Interviewer: How does a nanobody grip a helical surface where leucines and alanines lie among charged side chains? The target is the flagellar protein FliT, from Gammaproteobacteria.

Target sequence: MLQLVSTGSLDNQDCEQMQVSRKRFRLAKLLRSTEEILNRAQQGDWETVEKLEHLRQMELAICFAETDHDDSPEIIEALAALVHMNKEITRLVEEARNRLVDQQQAKEVRQQAARSYEWED

Starting nanobody: QVQLQESGGGLVQPGGSLRLSCAASGFLSSLSYARWYRQAPGEEREFVAFILIGSGLTNYADSVKGRFTISRDNGKNTLYLQMNSLKPEDTAVYFCVAVTRSLRSSWGQGTQVTVSS

Computed backbone of the complex, before any changes:
């Protein structure tokens, strides 16, 4: 039994190294996909942003669920980079939503003014 | 492995400016992101600035926001830290850190910045 005694220590070290490698691999992949989303958001390609956000959602949840106070400095810094990129993506999406709302309000004003000028008796 | 060489440190009066350079031995485009850290004597290393190499997205420690600017020149394979309005508390050894797309980091040897009061 690998509980608290001798054999658990040896298997524990190998298991920890495999888990660190999987964390690093998943986080590296997640950073690359997040950077692609950021690039598409900067280009205003919102359809692609929405699709890619949906595709990465599970991996994002897994990475944050795996977060551990004992994570290496490299992993902690990569998580911080991920958080920063997500904040910027959110900011860009919010700006785009605000522009869409403003454009719709401006269309309604123009349509109302156009109807006023088009009235003929 | 990417090799990093910092330069541009020195002695400057409070309120002055310095620009640090970090020359990389390989293409910056092979990196995911880079950071500047600093460490004063007897203190822990402190995060200063971050740049995402592809997009140019930046982030800064609160203590340097508005005064420091991180940038990169992919053509020269060089990272920069422009430091304005320097204060005595900015005195430290500054380190450039580059992180690959597989999340492996490389550190420069550091460059000393001293802001005399």
């Amino acid at each position: 039994m690998l509980q608290l005694v001798s054999t658990g220590s040896l298997d524990n070290q190998d298991c920890e190294q495999m888990q660190v490698s999987r964390k690093r691999f998943r986080l590296a992949k997640l950073l690359r996909s997040t950077e692609e989303i950021l690039n598409r958001a900067q280009q205003g390609d919102w359809e692609t942003v929405e699709k890619l956000e949906h595709l990465r959602q599970m991996e994002l949840a897994i990475c944050f669920a795996e977060t551990d106070h004992d994570d290496s400095p490299e992993i902690i810094e990569a998580l911080a980079a991920l958080v920063h990129m997500n904040k910027e993506i959110t900011r860009l999406v919010e700006e785009a939503r605000n522009r869409l709302v403003d454009q719709q309000q401006a269309k309604e004003v123009r349509q109302q003014a156009a109807r006023s000028y088009e009235w003929e008796d | 492995q990417v090799q990093l060489q910092e330069s541009g440190g020195g002695l400057v009066q409070p309120g002055g400016s310095l620009r640090l350079s970090c020359a990389a031995s390989g293409f910056l485009s092979s990196l995911s992101y880079a950071r500047w850290y600093r460490q004063a004597p007897g203190e822990e290393r402190e995060f200063v600035a971050f740049i995402l190499i592809g997009s140019g997205l930046t982030n800064y420690a609160d203590s340097v926001k508005g005064r420091f600017t991180i940038s990169r020149d992919n053509g020269k394979n060089t990272l920069y830290l422009q430091m304005n309005s320097l204060k005595p508390e900015d005195t430290a050894v500054y380190f450039c850190v580059a992180v690959t797309r597989s999340l492996r980091s490389s550190w420069g040897q550091g460059t000393q910045v001293t802001v005399s009061s």

Designer: It has to cover the greasy patches while giving nearby charges suitable partners. Every structure and binding effect here is computed, not measured. Numbering runs sequentially along each chain, without an antibody scheme.

Interviewer: Take F50→I with R104→K. The binder's F50, in CDR2, rests on target A81 and H84, while R104, in CDR3, sits near the like-charged target R24. Better, worse or tie?

Designer: Far worse, by prediction. No reliable pose emerges. Losing the flat ring may matter, but this pair cannot apportion blame.

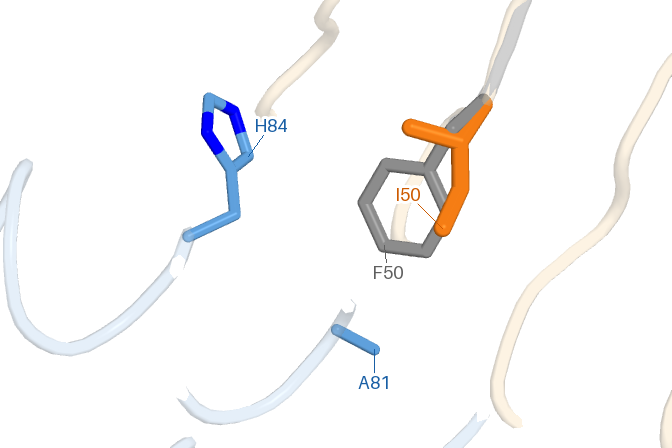
F50→I overlaid on the earlier pose near target A81 and H84, with the old side chain gray, the new one orange and target residues blue. Here and below, any dashes link polar atoms that lie close in one sampled model; the text goes by what most predictions agree on, which may be fewer bonds.

Interviewer: Does Y33→W with R104→E hold the target more firmly? Y33, in CDR1, hydrogen-bonds to the backbone of target A78 and touches A81; R104 neighbors target R24.

Designer: No, much less firmly in the model, which finds no dependable placement. Glutamate should relieve the repulsion, so I suspect the bulkier tryptophan, though neither is isolated.

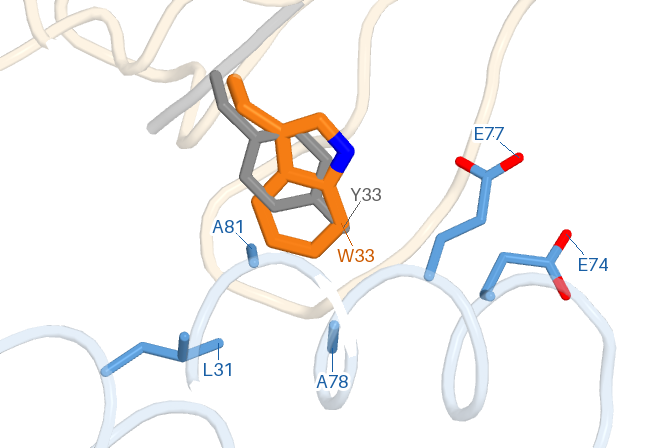
Y33→W near target L31, E74, E77, A78 and A81.

Interviewer: What happens with N59→S and R101→K? N59, in CDR2, touches target H84, and the backbone of R101, in CDR3, hydrogen-bonds to target R32.

Designer: Predicted binding goes down, and the pose is uncertain. Lysine keeps both backbone and charge, so the old contacts offer no clear explanation.

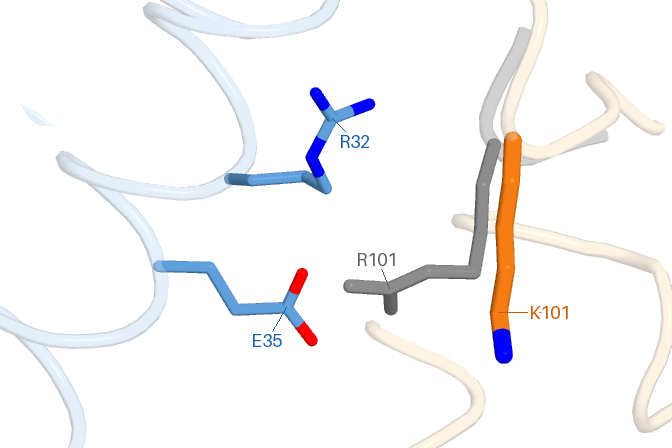
R101→K near target R32 and E35.

Interviewer: Does S105→H improve binding? This CDR3 serine touches and hydrogen-bonds to target E74.

Designer: Yes, predicted binding goes up. H105 still lies against E74 and hydrogen-bonds to target E77, which binder Y33 now touches too. The longer side chain probably spans both acids better. This becomes the best design so far.

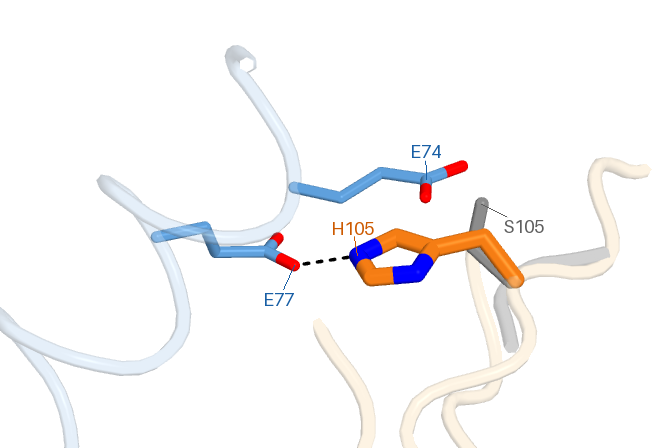
S105→H beside target E74 and E77.

Interviewer: Would L52→Q with S102→D outcompete it? L52, in CDR2, contacts target E35 and M85; S102, in CDR3, only grazes target R24 and A28.

Designer: Plausibly yes, the model says, and both carry forward. Q52 keeps leucine's partners, while D102 forms a salt bridge with target R32 and a backbone hydrogen bond to R24. Binder R101 now pairs with target E35, and binder S55 reaches target L38 and Q42. Better matching of polar groups may explain it, but the credit is shared.

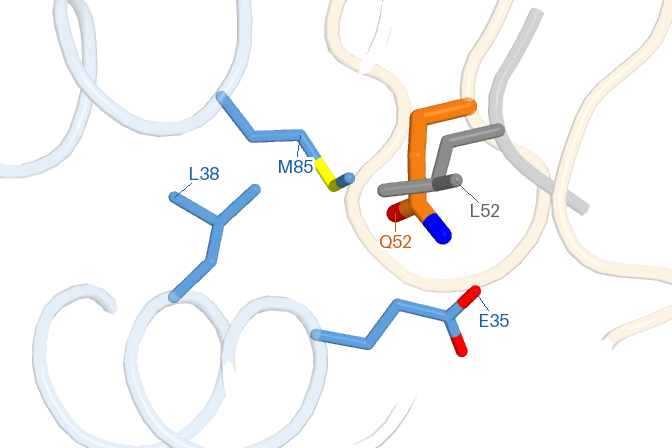
L52→Q beside target E35, L38 and M85.

Interviewer: Consider L103→G. This CDR3 leucine nestles among target R24, L27, A28, L31 and A78, with a backbone hydrogen bond to R24. Better, worse or tie?

Designer: Far worse in the prediction, with no settled pose. Glycine presumably leaves that largely greasy patch uncovered and loosens the loop.

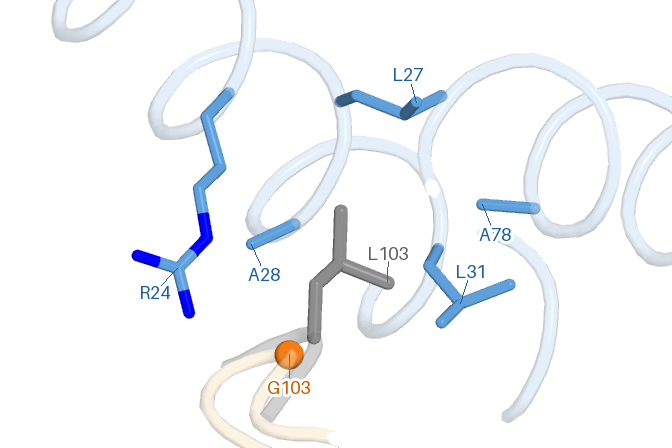
L103→G overlaid on the earlier pose near target R24, L27, A28, L31 and A78.

Interviewer: Is the grip firmer with L57→K and L103→P? L57, in CDR2, lies against target L38, H84, M85 and E88, and L103 covers the patch just described.

Designer: No, it is predicted to be much weaker, and no convincing complex forms. Lysine brings charge to a partly hydrophobic surface, and proline constrains the backbone and removes its NH. Either could be responsible.

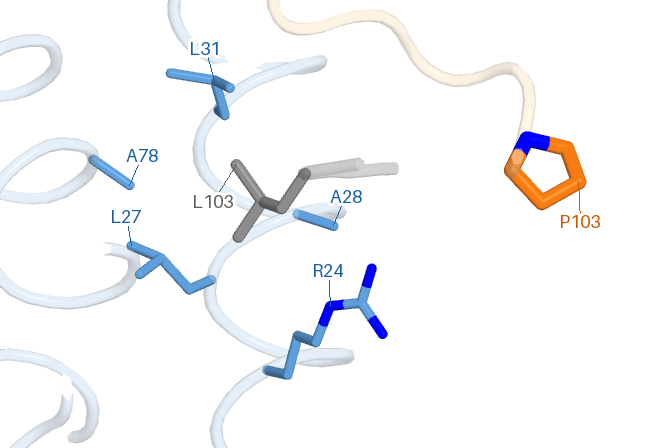
L103→P overlaid on the earlier pose near target R24, L27, A28, L31 and A78.

Interviewer: What happens with R35→N and L103→I? The binder's R35, in CDR1, now touches target E77 and hydrogen-bonds to its backbone; L103 sits on the patch around target L27.

Designer: Binding likely goes up, by prediction, making this the best design so far. N35 hydrogen-bonds to E77, and I103 covers target L27, A28 and A78. Binder Y33 gains contact with target L31 and a hydrogen bond to E77. A smaller residue at 35 may let that tyrosine settle, though this step cannot separate the replacements.

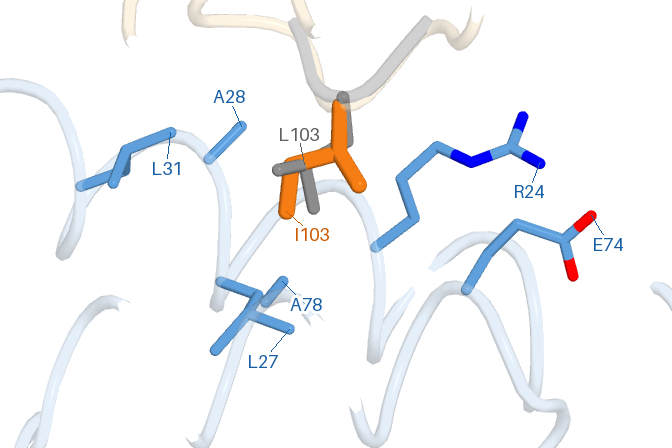
L103→I among target R24, L27, A28, L31, E74 and A78.

Interviewer: Do G54→R and S55→W, both in CDR2, improve binding? G54 has no lasting contact; S55 touches target L38, and its backbone hydrogen-bonds to Q42.

Designer: No, predicted binding stays about the same, so neither is kept. R54 touches target N39, and W55 covers L38, N39 and Q42, hydrogen-bonding to N39. Binder I103 reaches target L31, but Y33 leaves it, and binder Q52 loses a hydrogen bond it has been making to target E35. Gains and losses may cancel.

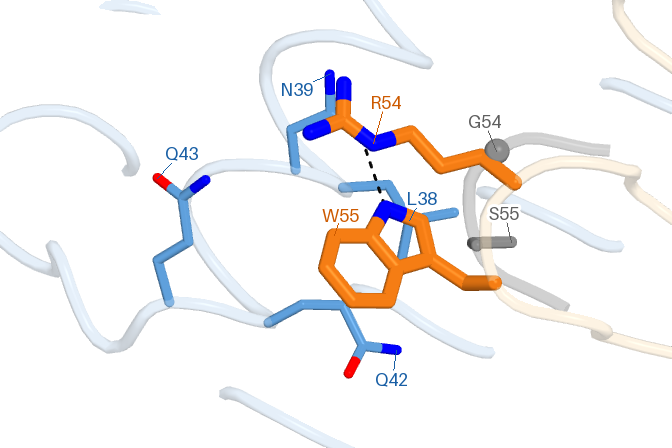
S55→W and G54→R near target L38, N39, Q42 and Q43.

Interviewer: Would S55→W alone, replacing that serine beside target L38 and Q42, outcompete the best design so far?

Designer: No, it is expected to lose badly. W55 meets target N39 and Q42 but misses L38. Despite added contacts from binder F50 and I103, hydrogen bonds vanish from binder Y37, Q52 and R101 to target E77, E35 and R32, respectively. The large ring may shift the binder, and comparison with the previous step suggests R54 compensates for it.

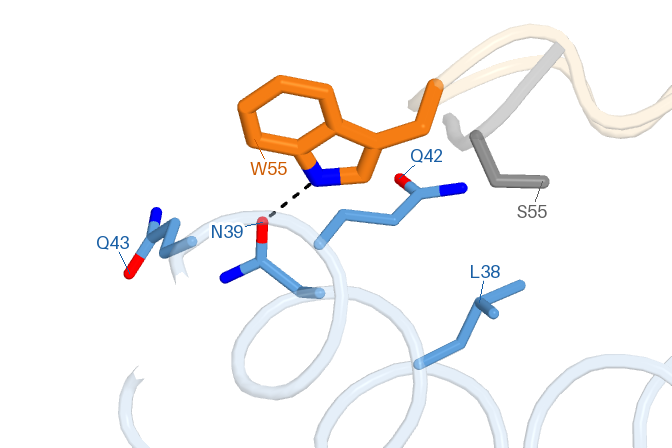
S55→W near target L38, N39, Q42 and Q43.

Interviewer: Take F50→L with H105→K. F50 rests on target A81 and H84; H105 touches target E74 and hydrogen-bonds to E77. Better, worse or tie?

Designer: Worse, as modelled. K105 forms a salt bridge with E77 and the CDR2 backbone gains hydrogen bonds, but L50 only brushes A81. Binder Y33 loses target L31 and A81, and Q52 its bond to target E35. The lost packing probably outweighs the new charge pair.

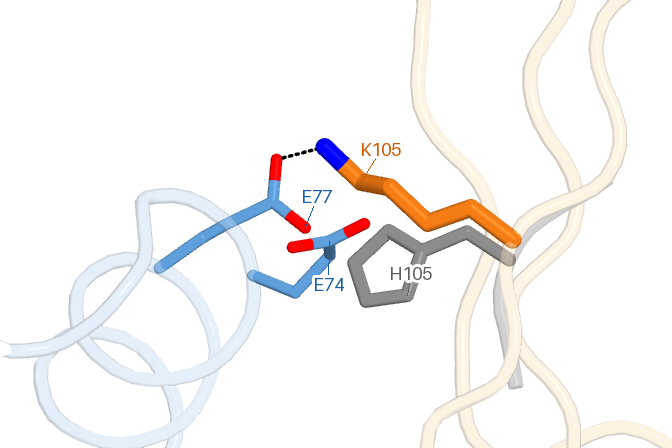
H105→K beside target E74 and E77.

Interviewer: Is the target held more firmly with N35→D and V99→M? N35 hydrogen-bonds to target E77, which V99, in CDR3, scarcely reaches.

Designer: No, far less firmly, the model predicts. M99 touches target E74, but D35 puts a negative charge beside E77. Binder Y33 lets go of E77, and binder D102 loses its salt bridge with target R32. Repulsion is the likely cause, although methionine may contribute.

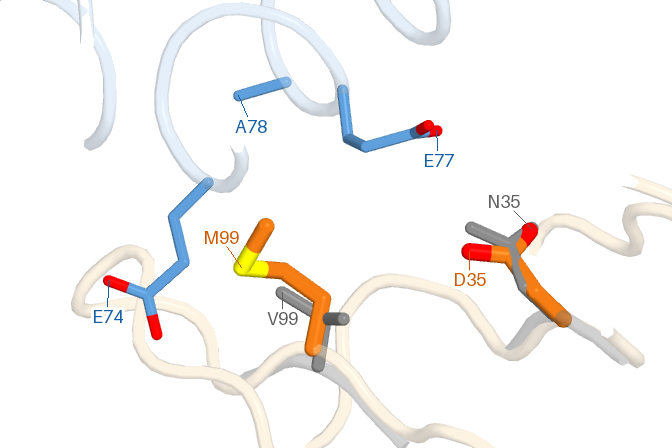
V99→M and N35→D near target E74, E77 and A78.

Interviewer: What happens with I103→D? The isoleucine covers target L27, A28 and A78.

Designer: Predicted binding falls sharply, with no trustworthy pose. Burying a carboxylate against nonpolar side chains costs it its water, which probably makes aspartate a poor fit.

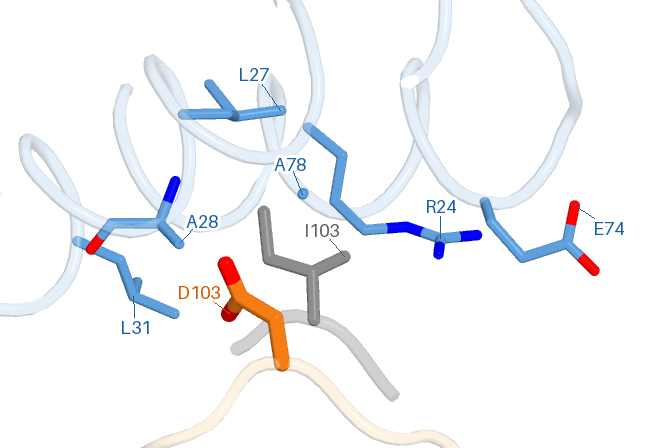
I103→D overlaid on the earlier pose near target R24, L27, A28, L31, E74 and A78.

Interviewer: Does I103→L, on those same target residues, improve binding?

Designer: No, computed binding stays about the same, and isoleucine remains. Leucine covers the same patch and regains target R24, including the backbone hydrogen bond. Either branched hydrophobe seems to serve, which points to R35→N as the source of the earlier gain.

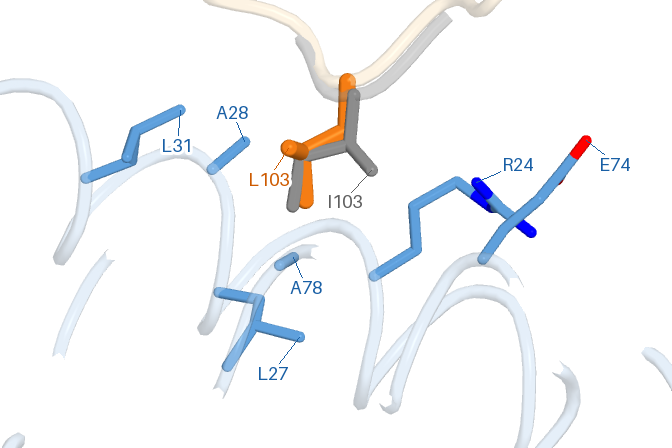
I103→L among target R24, L27, A28, L31, E74 and A78.

Interviewer: Would S55→G with N59→S outcompete the best design so far? S55 meets target L38 and Q42; N59 touches and now hydrogen-bonds to target H84.

Designer: Plausibly not; they look evenly matched in the prediction, and neither replacement is kept. S59 preserves the H84 interactions, while G55 merely skims target N39 and Q42. Binder Y33, F47 and F50 gain contacts around target H84 and M85, perhaps offsetting hydrogen bonds lost by binder Y37 and Q52. This tolerance makes R101→K the likelier culprit in the earlier pair with N59→S, though the background differs.

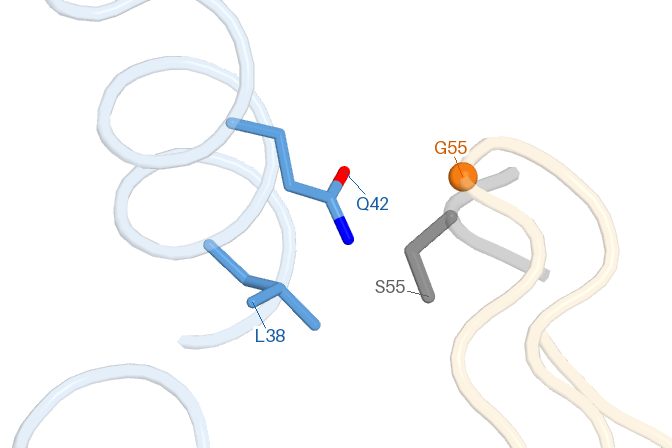
S55→G near target L38 and Q42.

Interviewer: Consider F50→I alone, replacing the ring against target A81 and H84. Better, worse or tie?

Designer: Far worse, by prediction. I50 touches A81 and M85 but leaves H84. Binder Q52, S55 and N59 lose their hydrogen bonds to target E35, Q42 and H84, respectively. The ring probably positions CDR2, which fits the poorer showing of every variant that replaces it.

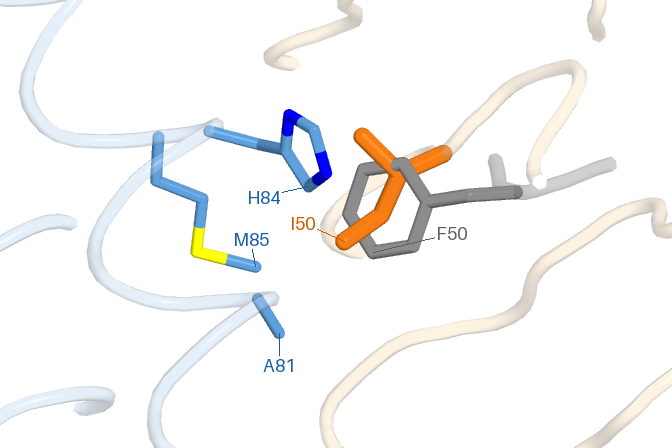
F50→I near target A81, H84 and M85.

Interviewer: Do T100→A and D102→G, both in CDR3, give a firmer hold? T100 is at the edge of contact with target L31; D102 forms a salt bridge with target R32.

Designer: No, the predicted hold is much weaker, and the placement is unresolved. Glycine removes the charge pair and may make the loop too flexible, but alanine's share is unknown.

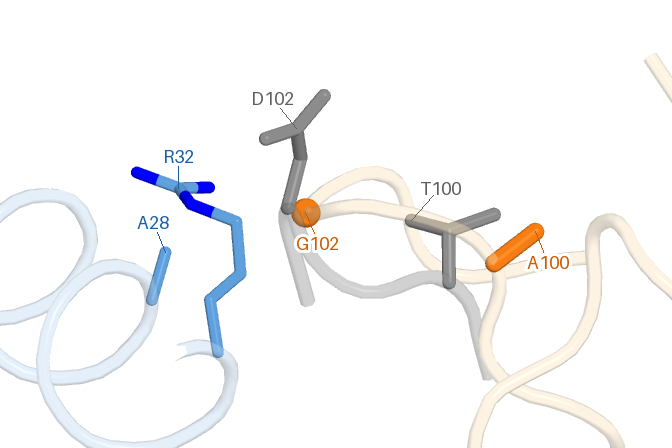
D102→G and T100→A overlaid on the earlier pose near target A28 and R32.

Interviewer: What happens with R101→D and I103→W? R101 lies along target R32 and E35, with a backbone hydrogen bond to the former and a salt bridge to the latter. I103 covers target L27, A28 and A78.

Designer: Predicted binding drops steeply, without a credible pose. Aspartate could repel E35, and tryptophan may be too large for the patch; either might suffice.

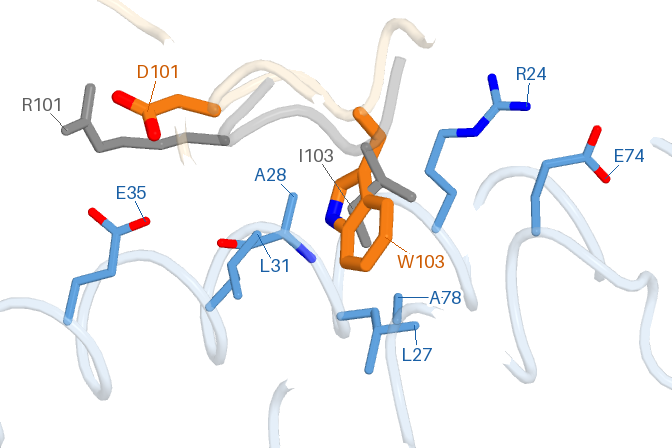
I103→W and R101→D overlaid on the earlier pose near target R24, L27, A28, L31, E35, E74 and A78.

Interviewer: Which design comes out best overall?

Designer: The one carrying R35→N, L52→Q, S102→D, L103→I and S105→H. It is predicted to bind far better than the start, with a confidently modelled interface.

Final sequence: QVQLQESGGGLVQPGGSLRLSCAASGFLSSLSYANWYRQAPGEEREFVAFIQIGSGLTNYADSVKGRFTISRDNGKNTLYLQMNSLKPEDTAVYFCVAVTRDIRHSWGQGTQVTVSS

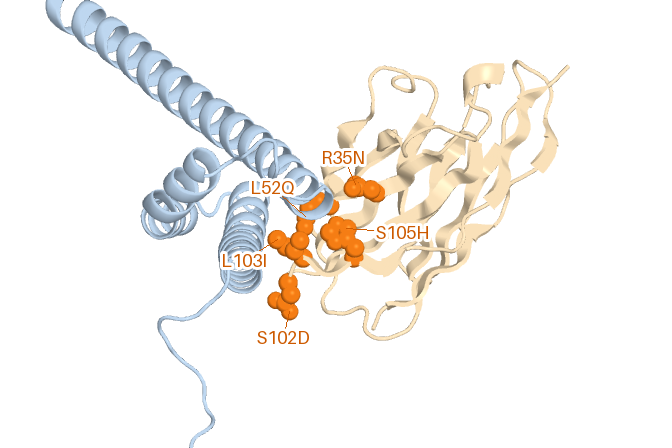
The whole final complex, with the target pale blue, the binder pale orange and side chains that differ from the start as orange spheres.

Interviewer: What does this target want from a binder?

Designer: The predictions favor leucine or isoleucine at binder position 103, over target L27, A28 and A78, and phenylalanine at 50, against target A81 and H84. Binder L57 covers the area around target L38 and M85, though it is never varied alone.

Around these, they favor matched polar groups. Binder Y33, N35, Y37 and H105 hydrogen-bond to target E77, binder Q52 and R101 engage target E35, and binder D102 pairs with target R32. Small residues at binder position 55 and serine at 59 appear tolerated.

They disfavor glycine or aspartate at 103, losing the ring at 50, and tryptophan alone at 55. Less certainly, since the evidence comes from paired replacements, they argue against giving up D102 or placing acids at binder positions 35 and 101, facing the target's glutamates.